# Nanobody mutations at a surface of a RelE/ParE family toxin

A surface that mixes exposed hydrophobic side chains with charged ones poses a chemical problem: a binder must cover the nonpolar area while compensating any polar groups it takes out of water. The site here, on a type II toxin-antitoxin system RelE/ParE family toxin from Pseudomonadota, presents such a mixture across a strand and neighbouring helices. The binder is a nanobody (VHH). All structures and binding outcomes below are computed, not measured.

Target sequence: MWSVETLDKRVDRELEKLPRDLFARFLRIADLLTEQGPETVGMPHVRSLSGAGGLWEIRMSGKDGIARAIYVKASGQRLIVVHAFLKKTQKTPKTALETARKRAKEVI

Starting nanobody: EVQLVESGGGLVQPGRSLTLSCAASGFTVFTFVMGWYRQAPGKQRELVAAIFLSTTNYADSVKGRFTISRDNAKNSIYLQMNSLRPEDTALYYCAAYHIVTDAEYWGQGTQVTVSS

Numbering is sequential along each chain and follows no antibody scheme. Initially, binder Phe30 in CDR1 rests on target Val4, Thr6 and Phe26, while binder Thr31 meets target Leu27 and Asp31. From CDR2, Phe52 and Leu53 reach target Phe23. From CDR3, Ile99 and Val100 together cover target Phe23, Ala24 and Leu27.

Every mutation is in the binder. Each candidate is built from, and compared with, the current lead, which at first is the starting nanobody.

## The loops around target Phe23

The p.Ile99Met candidate is inferior by the score and is dropped. Ile99 in CDR3 lies against target Phe23 and Leu27, whereas the methionine variant has no reliably predicted pose. A longer, more flexible side chain may fit this spot less well than a β-branched one.

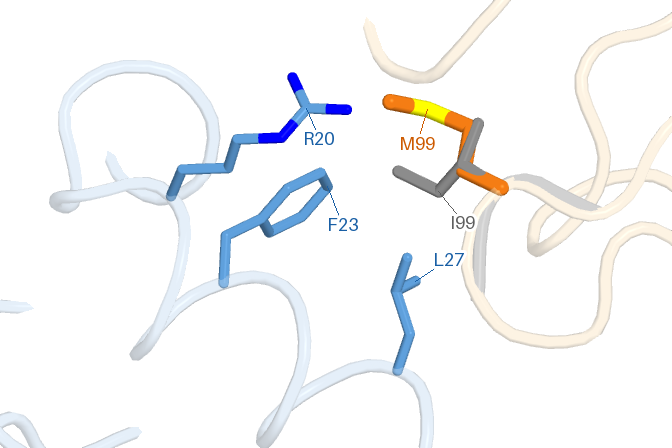
The p.Ile99Met variant is laid onto the earlier pose near target Arg20, Phe23 and Leu27, with the old side chain gray, the new one orange and target residues blue. Only one of the repeated predictions is pictured each time, with dashes for its possible hydrogen bonds; the text counts only contacts that most of the models share.

In CDR2, p.Leu53Asp is far inferior by the score, so leucine stays. Leucine touches target Asp12 and Phe23, but with aspartate the binder cannot be placed with confidence. A carboxylate here would plausibly repel the former and offer little nonpolar surface to the latter.

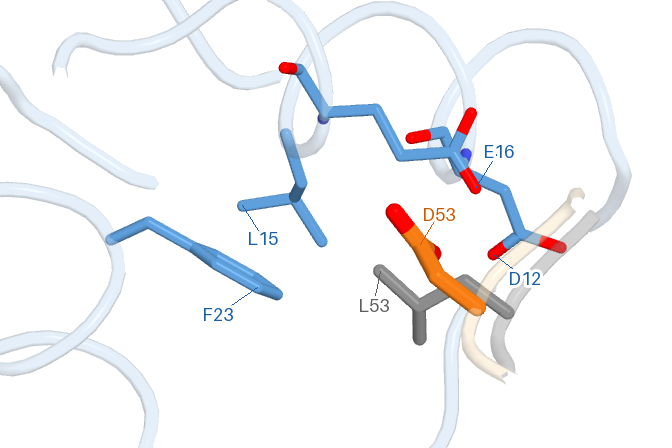
The p.Leu53Asp variant is laid onto the earlier pose beside target Asp12, Leu15, Glu16 and Phe23.

The CDR1 mutation p.Phe32Tyr is superior by the score and becomes the current lead. Neither ring keeps a stable contact with the target. Elsewhere, framework Asn72 gains a hydrogen bond to the backbone of target Val4, and binder Ile99 loses contact with target Leu27. The added hydroxyl may therefore act indirectly.

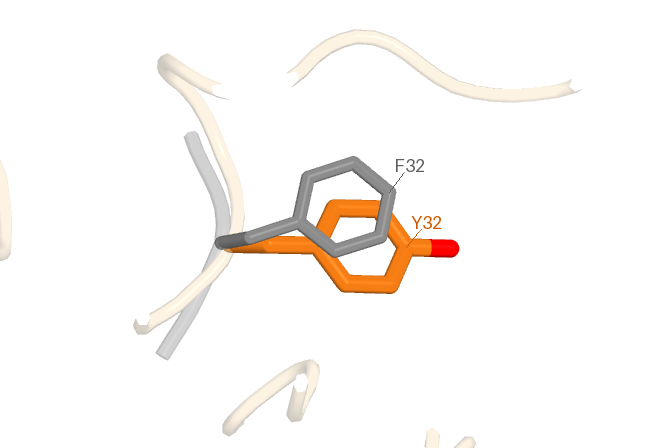
The p.Phe32Tyr site is shown, with no target residue near enough to draw.

With p.Leu53Phe, the candidate is superior by the score and is carried forward. In the preceding lead, Leu53 touches only target Asp12. Phenylalanine reaches target Thr6, Asp12, Leu15, Phe23, Phe26 and Leu27, and binder Val100 gains contact with target Phe23. The broad, rigid ring appears to fill a largely hydrophobic hollow between the strand and helices.

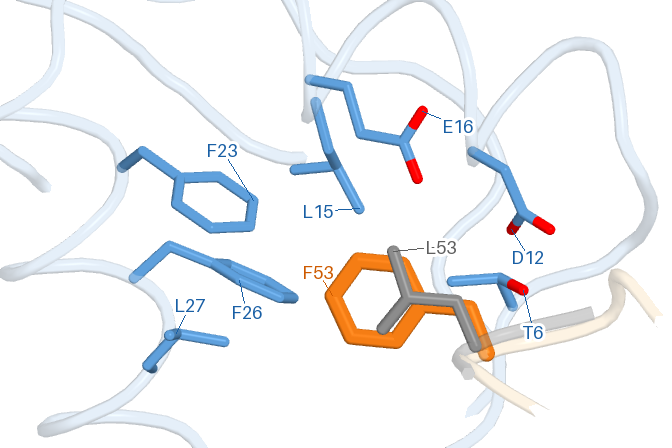
The p.Leu53Phe mutation is shown among target Thr6, Asp12, Leu15, Glu16, Phe23, Phe26 and Leu27.

## Polar side chains of CDR2 and CDR1

By the score, p.Ser54Ile is far inferior, and it is discarded. The Ser54 hydroxyl hydrogen-bonds to the side chain and backbone of target Thr6. The serine also touches target Asp8, and its backbone bonds to target Thr6 and Asp12.

With isoleucine the pose shifts, placing that residue against target Lys9, Asp12 and Arg13, with a backbone bond to target Glu16. Although contacts form elsewhere, binder Phe53 loses target Thr6 and Phe26. The small hydroxyl side chain probably anchors CDR2 to the strand.

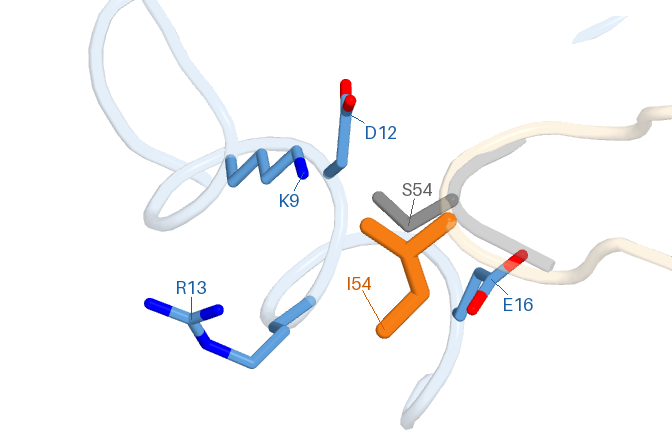
For p.Ser54Ile, the old binder is laid onto the new pose near target Lys9, Asp12, Arg13 and Glu16.

The p.Thr31Tyr candidate is markedly inferior by the score and is not kept. Thr31 in CDR1 fits against target Leu27 and Asp31 and hydrogen-bonds to the aspartate. Tyrosine yields no dependable pose, perhaps because its ring is too bulky and carries the hydroxyl too far out.

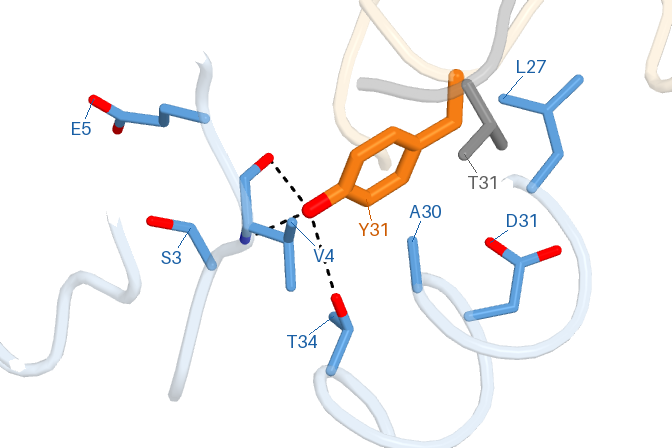
The p.Thr31Tyr mutation is shown with target Ser3, Val4, Glu5, Leu27, Ala30, Asp31 and Thr34.

## The CDR3 flank

The mutation p.Ala103Val leaves the score about level, and alanine is retained. Neither side chain engages the target consistently, so the extra nonpolar bulk presumably has nothing to cover.

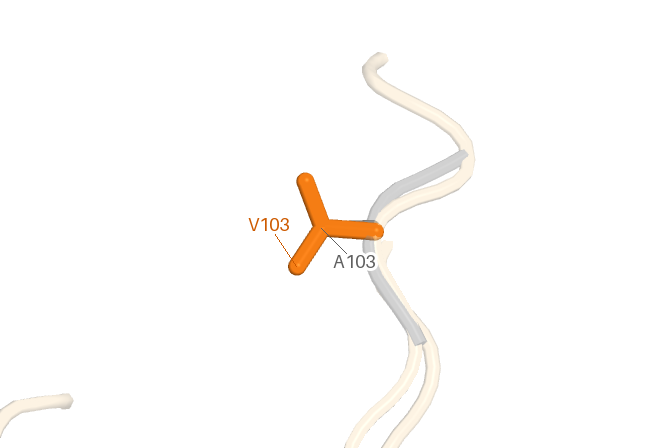
The p.Ala103Val site is shown, with no target residue within drawing range.

The pair p.Ile99Val/p.Asp102Glu is superior by the score and becomes the current lead. Val99 still meets target Phe23 but lacks the backbone hydrogen bond that Ile99 makes to target Arg20. Binder Val100 loses contact with target Phe23, and neither acid at position 102 holds a target contact. These contacts do not explain the gain, and neither mutation can be credited alone.

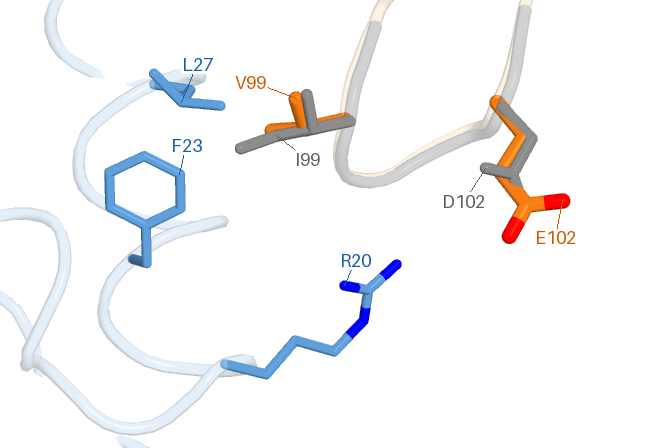
The p.Ile99Val/p.Asp102Glu pair is shown with target Arg20, Phe23 and Leu27.

## CDR2 near target Asp12, and the adjoining loops

Combining p.Phe53Thr/p.Thr55Tyr gives a candidate far inferior by the score, which is set aside. In the current lead, Phe53 occupies the hollow, and Thr55 hydrogen-bonds to target Asp12 through both backbone and side chain. The variant has no trustworthy pose. Loss of the ring, crowding at position 55, or both could be responsible.

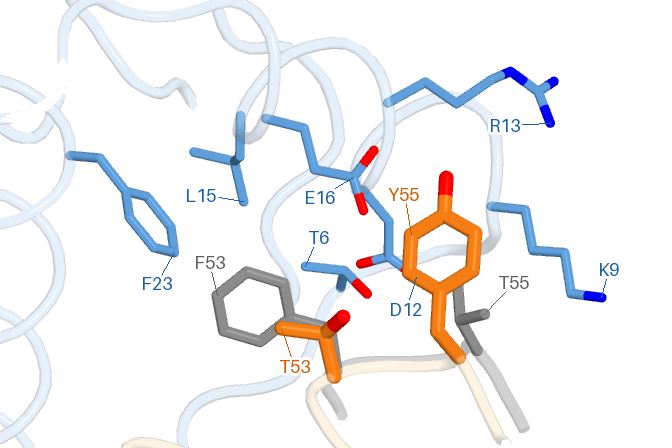
The p.Phe53Thr/p.Thr55Tyr pair is shown with target Thr6, Lys9, Asp12, Arg13, Leu15, Glu16 and Phe23.

The p.Thr28Ala/p.Ser54Gly candidate is inferior by the score, by a wide margin, and is dropped. Ala28 in CDR1 preserves the threonine's contact with target Thr34. Gly54, however, loses the serine's hydrogen bonds and only grazes target Asp12 and Glu16. Binder Thr55 also lets go of target Asp12, and binder Phe53 trades target Thr6 for Glu16. The glycine is the likelier cause, though it is not tested alone: like isoleucine, it lacks the hydroxyl.

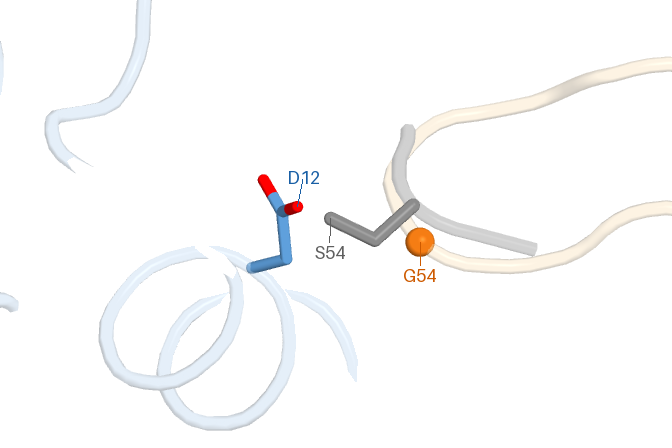
For p.Ser54Gly, the old binder is laid onto the new pose beside target Asp12.

The single mutation p.Thr55Asp is far inferior by the score, so threonine remains. A hydrogen-bond partner for target Asp12 is replaced by a negative charge close to target Asp12 and Glu16. A salt bridge to target Arg13 forms, but apparently does not offset the repulsion. Binder Ser54 gains a bond to target Asp12 while losing its side-chain bonds to target Thr6 and its contact with target Asp8.

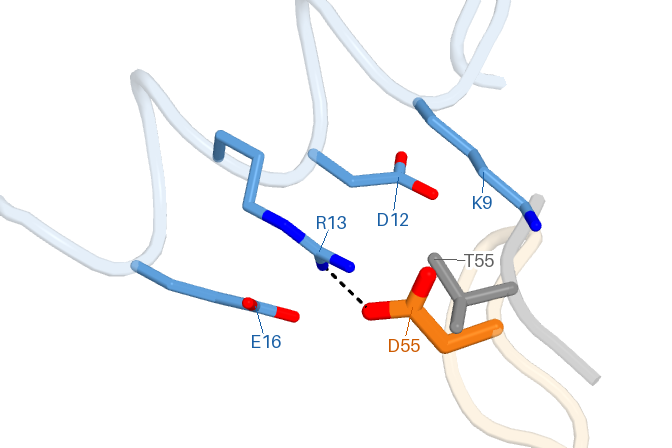
The p.Thr55Asp mutation is shown with target Lys9, Asp12, Arg13 and Glu16.

By the score, p.Phe53Leu/p.Val100Ala is greatly inferior, and the current lead stands. Leucine touches target Asp12, Glu16 and Phe23 but misses target Thr6, Leu15, Phe26 and Leu27, and neighbouring CDR2 hydrogen bonds are lost. Ala100 keeps target Ala24 and adds target Arg28, yet lacks the valine's backbone bond to target Arg20. Both mutations may contribute.

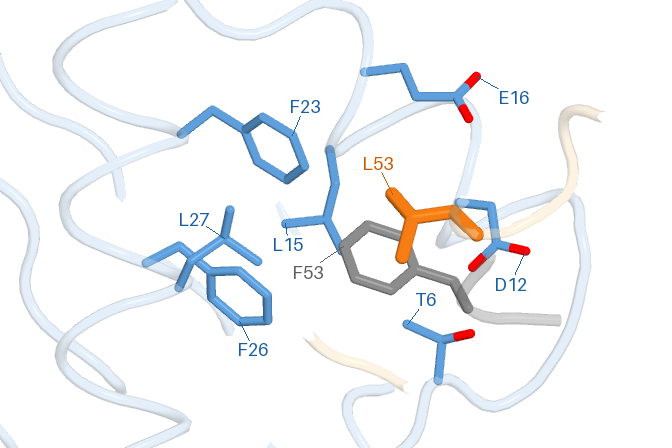
The p.Phe53Leu mutation is shown with target Thr6, Asp12, Leu15, Glu16, Phe23, Phe26 and Leu27.

Restoring two starting residues, p.Phe53Leu/p.Val99Ile is far inferior by the score and is not adopted. Either residue at position 99 touches target Phe23, whereas Leu53 retains only target Asp12 and Phe23 of the ring's partners. This points to an underfilled hollow, in agreement with the earlier single mutation from leucine to phenylalanine.

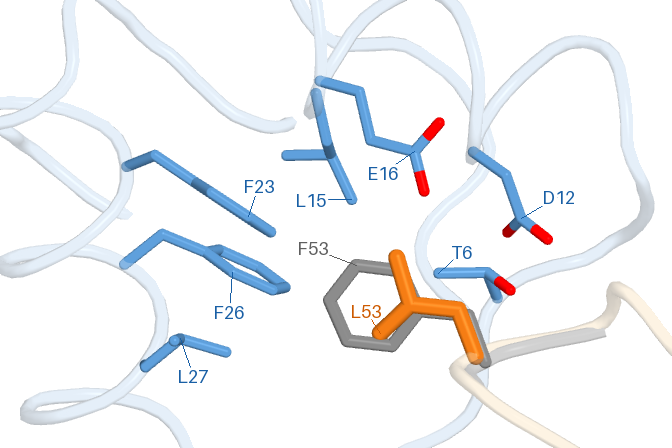
This candidate's p.Phe53Leu is shown among target Thr6, Asp12, Leu15, Glu16, Phe23, Phe26 and Leu27.

## Rim and centre of the CDR2 and CDR3 surface

The p.Glu102Gln candidate is comparable by the score, and glutamate is kept. Neither residue makes a lasting target contact, which suggests that charge at this CDR3 position matters little.

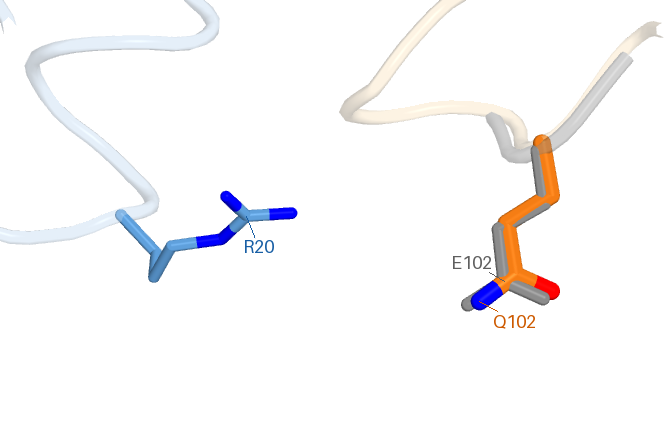
The p.Glu102Gln mutation is shown with target Arg20.

Also in CDR3, p.His98Met is inferior by the score and is discarded. Histidine only brushes target Leu27, while methionine settles against it. The added hydrophobic contact does not account for the decline.

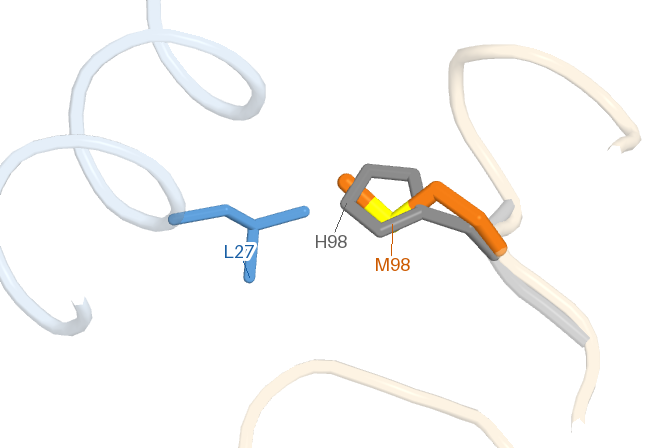
The p.His98Met mutation is shown beside target Leu27.

With p.Thr56Ile, the score is essentially unchanged, and the current lead is retained. Unlike the CDR2 residues just before it, position 56 has no persistent target contact with either side chain.

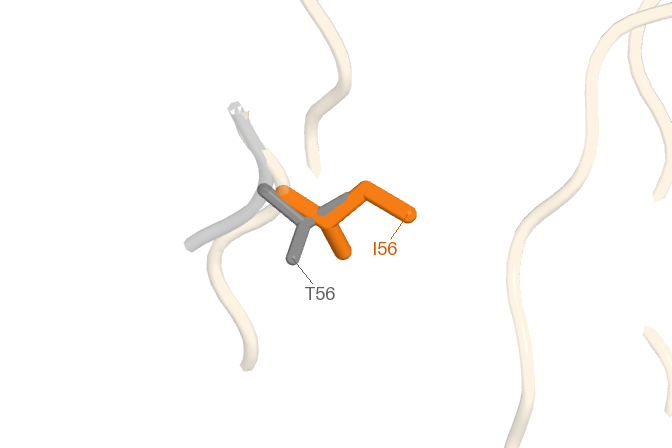
The p.Thr56Ile site is shown, with no target residue close enough to appear.

The pair p.Phe53Met/p.Val99Trp is far inferior by the score and is not carried forward. Tryptophan extends the valine's contact with target Phe23 to target Arg20, Ala24 and Leu27. Methionine, much like leucine, reaches only target Asp12, Glu16 and Phe23, and binder Ser54 loses its side-chain bonds to target Thr6. Wider CDR3 coverage seems not to compensate for the disturbed CDR2, although tryptophan may carry a cost of its own.

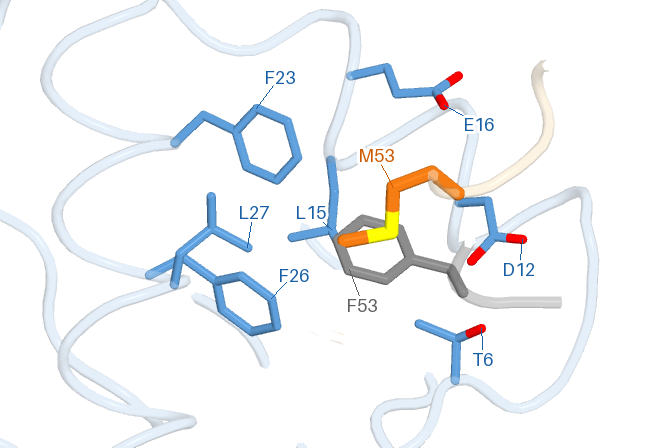
The p.Phe53Met mutation is shown with target Thr6, Asp12, Leu15, Glu16, Phe23, Phe26 and Leu27.

## The whole interface

The best design overall carries p.Phe32Tyr/p.Leu53Phe/p.Ile99Val/p.Asp102Glu. It is far superior to the starting nanobody by the score, and its interface is predicted with confidence.

Final nanobody: EVQLVESGGGLVQPGRSLTLSCAASGFTVFTYVMGWYRQAPGKQRELVAAIFFSTTNYADSVKGRFTISRDNAKNSIYLQMNSLRPEDTALYYCAAYHVVTEAEYWGQGTQVTVSS

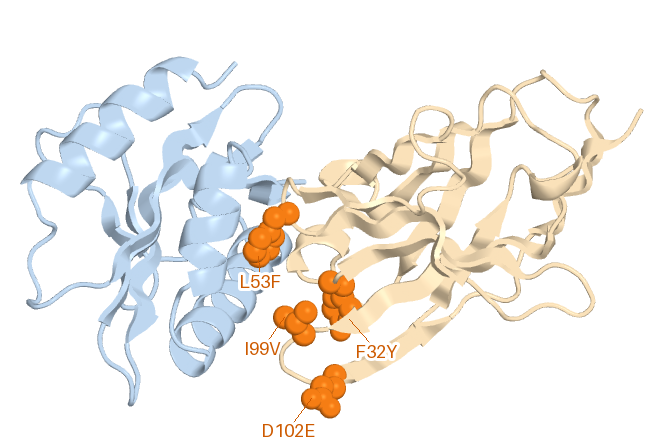
The final complex is shown with the target pale blue, the binder pale orange and side chains that differ from the start as orange spheres.

The predictions favor an aromatic ring flanked by small hydrogen-bonding residues in CDR2. Binder Phe53 spans the hollow around target Leu15, Phe23, Phe26 and Leu27, while binder Ser54 and Thr55 supply hydroxyls to target Thr6 and Asp12, respectively. In CDR1, they favor compact Thr31 against target Asp31, and tyrosine at position 32 despite its lack of direct contact. Binder Phe30, Phe52 and Asn72 also contribute contacts, but alternatives there are untested.

In CDR3, the favored design places modest hydrophobic residues, Val99 and Val100, on target Phe23 and Ala24, though Val99 is introduced only together with Glu102. Binder positions 56, 102 and 103 tolerate the single mutations tried.

The predictions disfavor aspartate at binder positions 53 and 55 near target Asp12, loss of the Phe53 ring or Ser54 hydroxyl, tyrosine at position 31, and methionine at 98 or 99. New contacts elsewhere do not rescue any candidate that disrupts the modelled fit of CDR2.